# Mutating a minibinder against ribonuclease VapC

The target was ribonuclease VapC from Actinomycetota: MTSRPVVYVDTSALGALLIDRPESEALLAWLDLDAATLVSSDLLEAELRRLAIREGLDQADVTALLDGVSLAALDRAVFRNAGLLPMPYLRALDALHLEAAIRLDADAVLTYDRRLGEAADAAGLGVIAPGTARHRPA

The starting design was an 80-residue minibinder: NEEVKEKLKELKKEAKEHAKENGESEYEAEDDLYDIIDEVELFGDINDPATIQAFLADARSLGITDEELALEFLRLYFGN

Here is the predicted structure of the unmutated complex.
Amino acid sequence: MTSRPVVYVDTSALGALLIDRPESEALLAWLDLDAATLVSSDLLEAELRRLAIREGLDQADVTALLDGVSLAALDRAVFRNAGLLPMPYLRALDALHLEAAIRLDADAVLTYDRRLGEAADAAGLGVIAPGTARHRPA
Amino acid sequence: NEEVKEKLKELKKEAKEHAKENGESEYEAEDDLYDIIDEVELFGDINDPATIQAFLADARSLGITDEELALEFLRLYFGN
Repeated sequence: MTSRPVVYVDTSALGALLIDRPESEALLAWLDLDAATLVSSDLLEAELRRLAIREGLDQADVTALLDGVSLAALDRAVFRNAGLLPMPYLRALDALHLEAAIRLDADAVLTYDRRLGEAADAAGLGVIAPGTARHRPA
Repeated sequence: NEEVKEKLKELKKEAKEHAKENGESEYEAEDDLYDIIDEVELFGDINDPATIQAFLADARSLGITDEELALEFLRLYFGN
């Protein structure tokens, strides 16, 4: 009687698969379990493609990563509600990610960003960060 | 552009050194720098002084205190 959890992924998470980071191996192992439905928003695509340009990486690698993630558009309501989120420490892009996660009814966020993780936890979502002490499986 | 890459490298160095001094992740600091650049690029107006001042304030919070470096980066990166 269980459906796969819906997990919203942000740029810090998928960026760890483009740029070798200490967490990359643990993240790959977690993804290999194929235990979650991965969702995000069009903001993720924009951020990852800009990351690839800045780091001189192949856009085809970004495309391949995004093939595994369902992307939602950000409409006016998401912008309004992100602006209303009460966490003063949350930067605008992270607020958009969190609001998109809430709108998509995600069970957890997959992120290595401490502030987004703290805000997600405060909003009642799980926080997934394989390879870190902050990892709280959904 | 080589000059843009050099200025970005210098900004990364400042942010990562600040994170290191505070016992924070250097990788997270790099991601934070990219986030504030993305905020300007995706939602800002480089010709609006308010956008520039918000970027400088955010950069300062990351430990980037060399405002001339930050301004030169913006000028080069955005073609102004």

All structures and binding effects described here were predicted by computation, and none were measured.

## The binder's second helix

In the first step, the binder was altered by Asp35Lys, and its predicted grip on the target tightened. Asp35 had sat close to the target's Glu47, Asp94 and Asp113, all negatively charged like itself. Lys35 instead formed salt bridges with Asp94 and Asp113 and packed against Asp94. Reversing the charge probably turned repulsion into attraction. This variant became the reference, the best design so far, on which further mutations were made and judged.

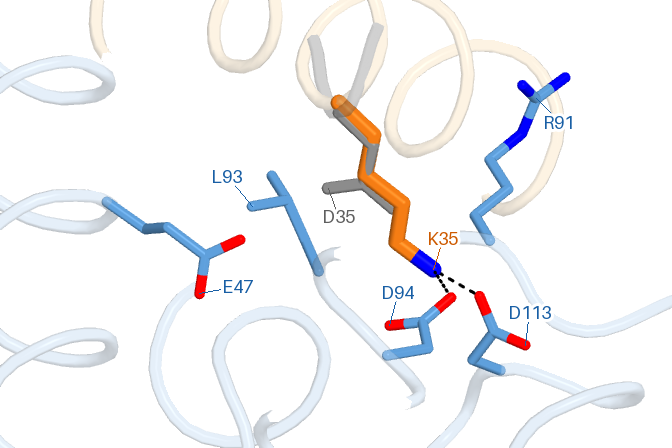
Asp35Lys near the target's Glu47, Asp94 and Asp113, with the old side chain in gray, the new one in orange and target residues in blue. Dashes in these pictures mark polar contacts in a single prediction; some don't hold up in repeat predictions, and the text doesn't count them.

The next variant, carrying Ile36Leu and Leu42Tyr, was predicted to bind far less strongly and was dropped. Leu36 rested against the target's Arg91, which Ile36 had only grazed. Tyr42 gave up leucine's contact with the target's Ala46 and lay against Leu93 instead. Leaving Ala46 may have been costly, but the two mutations could not be judged separately.

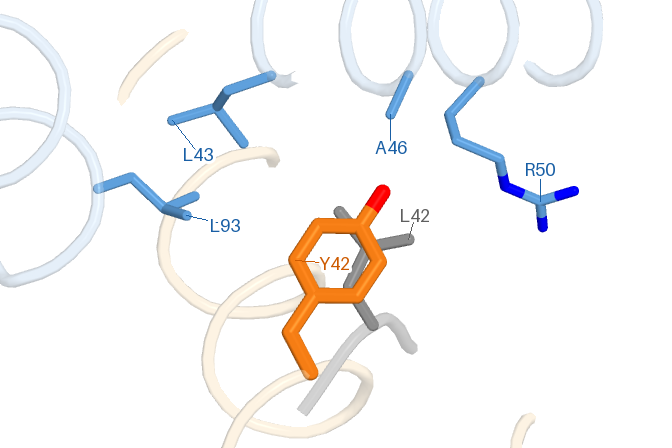
Leu42Tyr with the target's Leu43, Ala46, Arg50 and Leu93.

Modelling Asp38Phe suggested poorer binding, so the reference stayed. Asp38 had been uncomfortably near the target's Glu47 but had formed a salt bridge with its Arg54. Phe38 spread across the target's Leu43, Ala46, Glu47, Arg50 and Leu93. That packing apparently did not repay the lost bridge and other changes, including the loss of a hydrogen bond from the binder's Glu28 to the backbone of the target's Arg114.

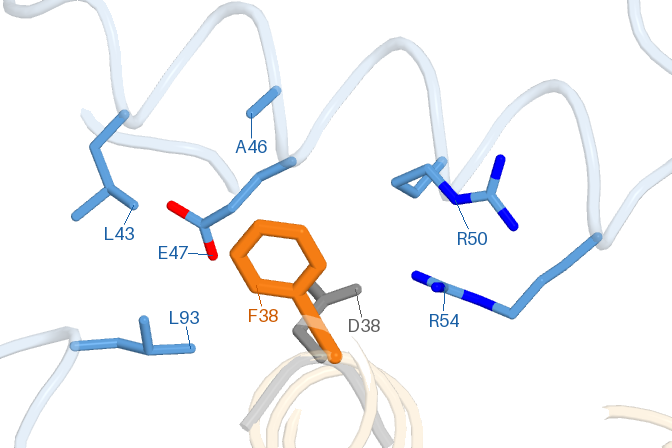
Asp38Phe among the target's Leu43, Ala46, Glu47, Arg50, Arg54 and Leu93.

## The loop before the second helix

The modelled interaction benefited from Ser25Asp, which joined Lys35 in the reference. Ser25 had made no lasting contact with the target, and Asp25 lay near the target's Glu23, a like charge. Elsewhere, an unfavorable approach of the binder's Glu30 to the target's Glu55 disappeared. That relief may have helped, but the contacts gave no clear explanation.

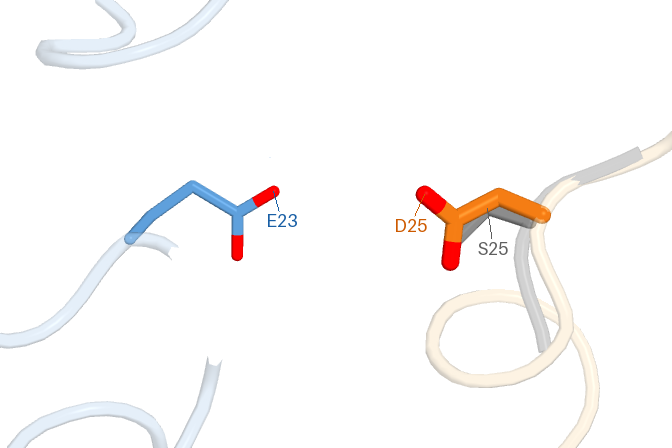
Ser25Asp beside the target's Glu23.

## Side chains facing the target's Arg54 and Arg91

The binder was then altered by Asp38Phe and Asp58Glu together, and its predicted grip loosened. Phe38 again traded the salt bridge with the target's Arg54 for broad packing. Glu58, in the third helix, kept the bridge that Asp58 had made with the target's Arg91. Neither mutation was carried forward.

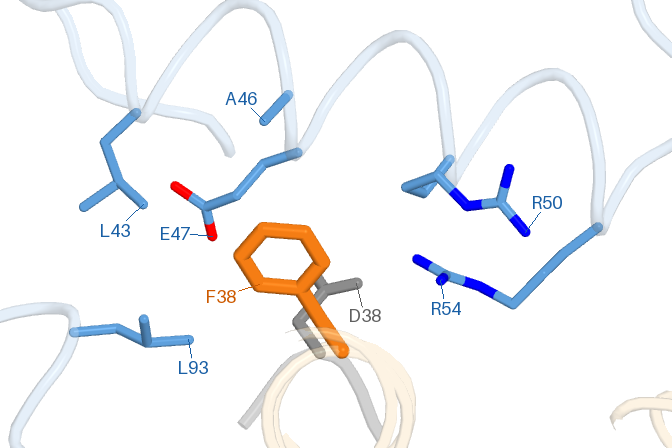
Asp38Phe with the target's Leu43, Ala46, Glu47, Arg50, Arg54 and Leu93.

Made alone on the same reference, Asp38Phe gave a variant that was predicted to bind less strongly, and it was set aside. The ring settled on the same patch, the bridge to the target's Arg54 was gone, and the binder's Lys35 again stopped packing against the target's Asp94. Phe38 was thus enough to produce a predicted loss in this background without Glu58.

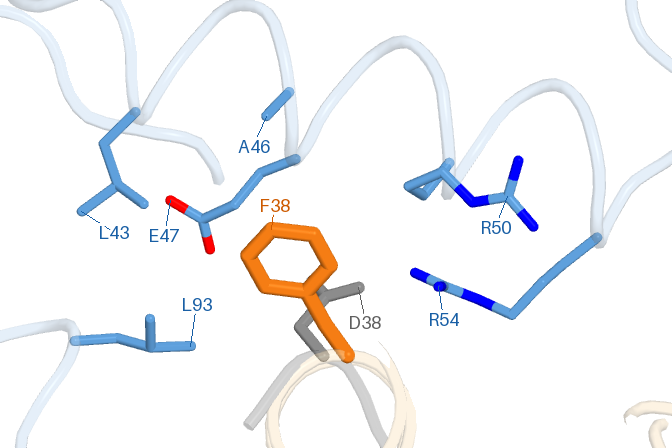
Asp38Phe shown against the target's Leu43, Ala46, Glu47, Arg50, Arg54 and Leu93.

For Ile37Asn, the prediction suggested poorer binding, and isoleucine was retained. Ile37 had packed against the target's Arg54, whereas Asn37 scarcely reached it. The binder's Glu41 also lost its salt bridge to that arginine. Arginine has a hydrocarbon stem beneath its charged tip, and a nonpolar neighbor may have held it in position for pairing.

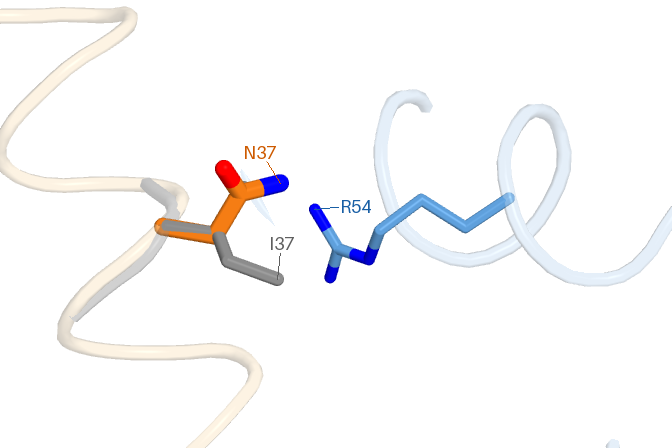
Ile37Asn next to the target's Arg54.

## The flanking helices and the target's acidic cluster

The predicted interaction was essentially unaffected by Leu8Tyr with Lys35Arg, so the reference stood. In the first helix, Leu8 had only brushed the target's Arg54, while Tyr8 packed on Arg54 and Glu55 and hydrogen-bonded to the latter. Arg35 kept lysine's bridges to the target's Asp94 and Asp113 and added one to Asp10. However, the binder's Glu28 lost its backbone hydrogen bond to the target's Arg114. Gains and losses may have cancelled.

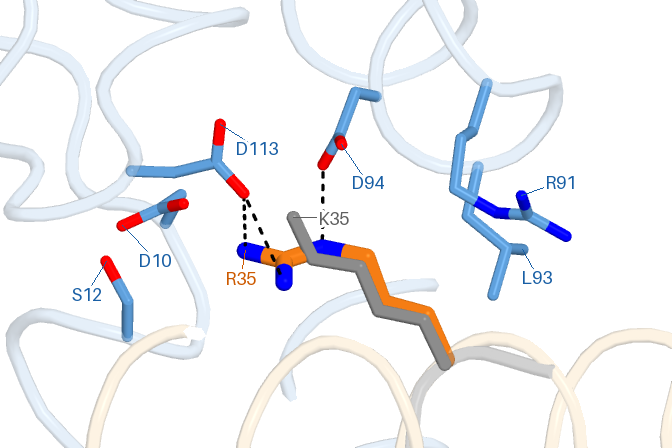
Lys35Arg near the target's Asp10, Asp94 and Asp113.

The next step altered the fourth helix by Phe73Tyr, leaving the computed grip about as it was. Phe73 had no consistent contact with the target, and Tyr73 made only a glancing one with its Arg54. The added hydroxyl seemed too peripheral to matter and was not kept.

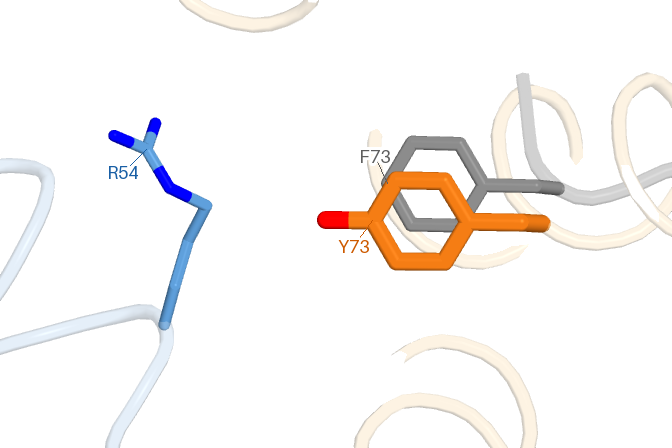
Phe73Tyr and the target's Arg54.

The Lys35His variant was expected to bind much less strongly and was discarded. His35 packed against the target's Arg91, Leu93 and Asp94, but lysine's salt bridges with Asp94 and Asp113 vanished. Histidine is shorter and mostly uncharged at neutral pH. Together with the aspartate and arginine results, this suggested that the position needed a positive charge on a long side chain.

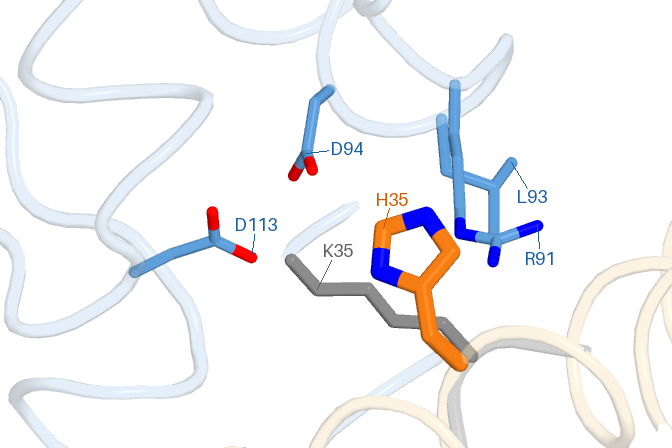
Lys35His with the target's Arg91, Leu93, Asp94 and Asp113.

## Around the target's Ala46, Arg50 and Leu93

Modelling Asp32Gln with Asp38Trp suggested far poorer binding, and both were rejected. On the target, Asp32 had bridged to Arg115 while lying near the like-charged Asp113, and Gln32 instead hydrogen-bonded to Arg91 and Asp113. Trp38 covered the same patch as phenylalanine had, also without the bridge to Arg54. Losing these charge pairs was a plausible cause, though neither mutation's share was isolated.

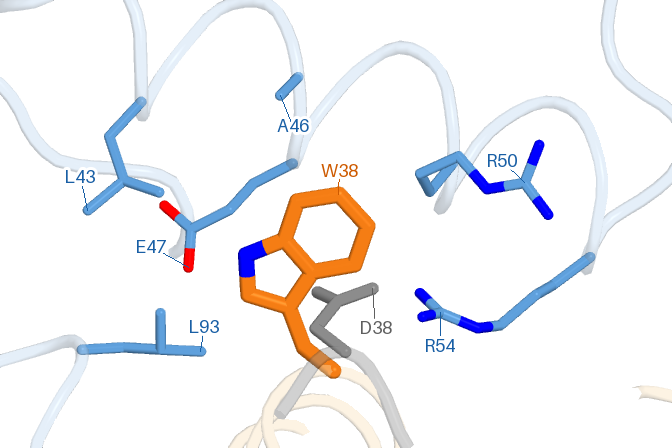
Asp38Trp among the target's Leu43, Ala46, Glu47, Arg50, Arg54 and Leu93.

With Asp38Phe and Leu42Trp together, the predicted interaction benefited, and the pair entered the reference. Phe38 made its familiar exchange of a salt bridge for packing. Trp42 kept leucine's contact with the target's Ala46, unlike the earlier tyrosine, and extended to Arg50. Since Phe38 alone had fared worse on this same reference, Trp42 made the difference, although it was never tried without Phe38. The two rings, a helical turn apart, may have formed a continuous surface over Ala46 and Arg50.

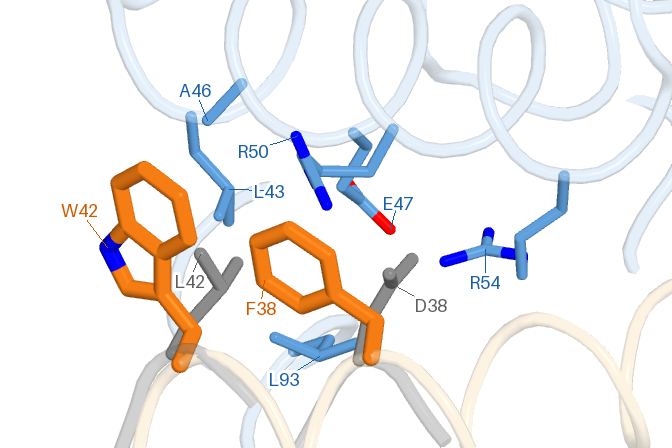
Asp38Phe and Leu42Trp with the target's Leu43, Ala46, Glu47, Arg50, Arg54 and Leu93.

The binder was next altered by Phe38Glu, which greatly loosened its predicted grip, so Phe38 stayed. Glu38 still touched the target's Glu47 and Leu93 but no longer covered Leu43, Ala46 or Arg50. It brought a negative charge back beside Glu47 without recovering the original aspartate's bridge to Arg54. It thus seemed to have the drawback of an acid without the advantage of either earlier residue.

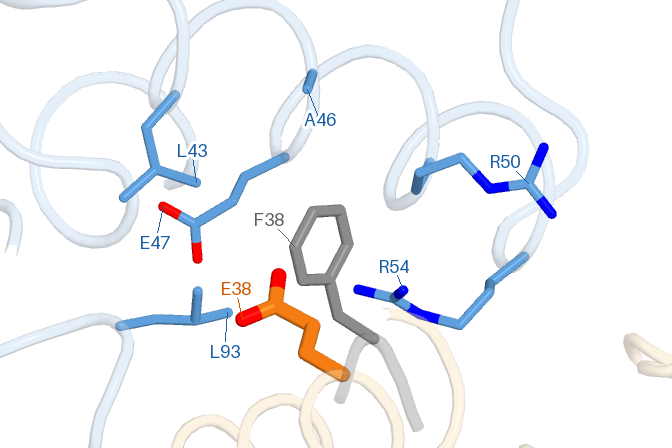
Phe38Glu facing the target's Leu43, Ala46, Glu47, Arg50, Arg54 and Leu93.

## Charged and polar partners of the target's arginines

The Asp58Glu variant was expected to bind about as strongly as the reference, which was retained. Either acid formed a salt bridge with the target's Arg91. Among the binder's other residues, Asp32 gained a bridge to that arginine and Glu39 lost one, apparently an even exchange.

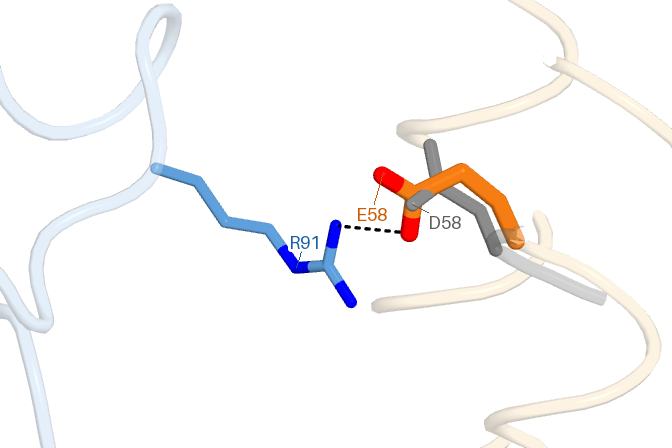
Asp58Glu beside the target's Arg91.

For Glu39Gln with Glu41Gln, the prediction suggested much poorer binding, and the glutamates were kept. On the target, Glu39 had bridged to Arg91 and packed on Leu93, while Glu41 had bridged to Arg50 and Arg54. The variant could not be placed on the target reliably, so its contacts were unknown. Glutamine resembles glutamate in shape but lacks its charge, which hinted that at least one of these charges helped anchor the binder.

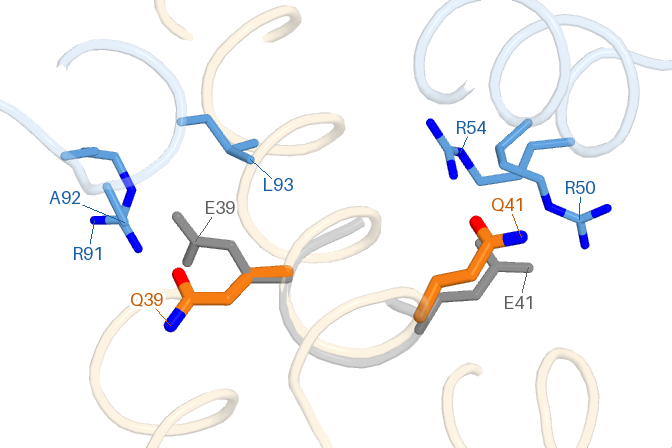
Glu39Gln and Glu41Gln, with the variant laid onto the earlier design's pose, near the target's Arg50, Arg54 and Arg91.

The computed interaction benefited from Glu30Gln with Tyr34Asn, and both were adopted. Glu30 had by then formed a salt bridge with the target's Arg21, whereas Gln30 had no persistent contact. Tyr34 had packed against the target's Ile19, Leu51 and Glu55 and hydrogen-bonded to Glu55. The smaller Asn34 hydrogen-bonded to Arg54 instead. That bond may have helped, but with so much contact given up, the gain was not readily explained or assignable to either mutation.

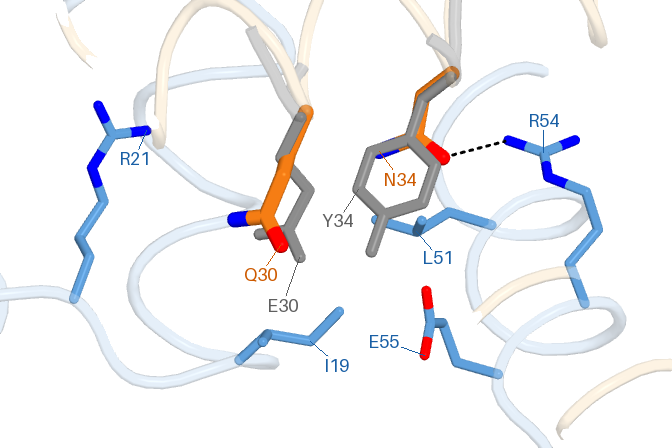
Tyr34Asn and Glu30Gln with the target's Ile19, Arg21, Leu51, Arg54 and Glu55.

## What the target wants from a binder

The best design carried Ser25Asp, Glu30Gln, Tyr34Asn, Asp35Lys, Asp38Phe and Leu42Trp. It had a confidently modelled interface and was predicted to bind far better than the starting design.

Its sequence was: NEEVKEKLKELKKEAKEHAKENGEDEYEAQDDLNKIIFEVEWFGDINDPATIQAFLADARSLGITDEELALEFLRLYFGN

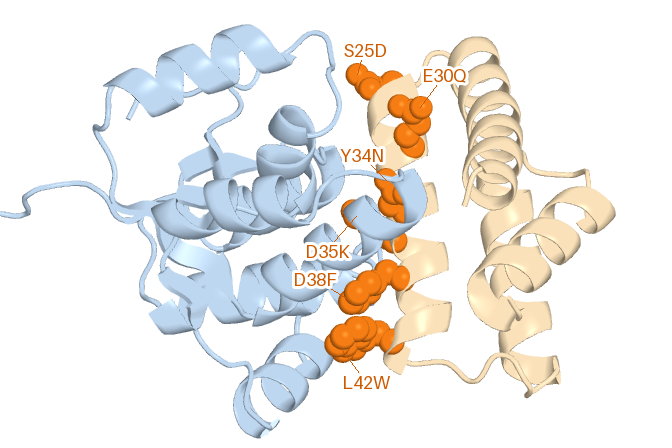
The final complex, with the target in pale blue, the binder in pale orange and side chains that differ from the start as orange spheres.

The binder's second helix carried most of the interface. The predictions favored a long, positive side chain at position 35, facing the target's Asp94 and Asp113. They favored keeping the binder's Glu39 and Glu41 opposite the target's Arg91, Arg50 and Arg54, and a nonpolar residue at position 37 against Arg54. Over the target's Ala46 and Arg50, they preferred phenylalanine at binder position 38 when tryptophan accompanied it at 42. Asp25 and the Gln30 and Asn34 pair were also favored, for less certain reasons.

The predictions argued against aspartate or histidine at binder position 35, asparagine at 37, and neutralizing 39 and 41 together. At 38, they disfavored glutamate, as well as an aromatic ring while 42 remained leucine. Throughout, extra contacts alone were a poor guide to predicted binding, especially when they came at the cost of a salt bridge.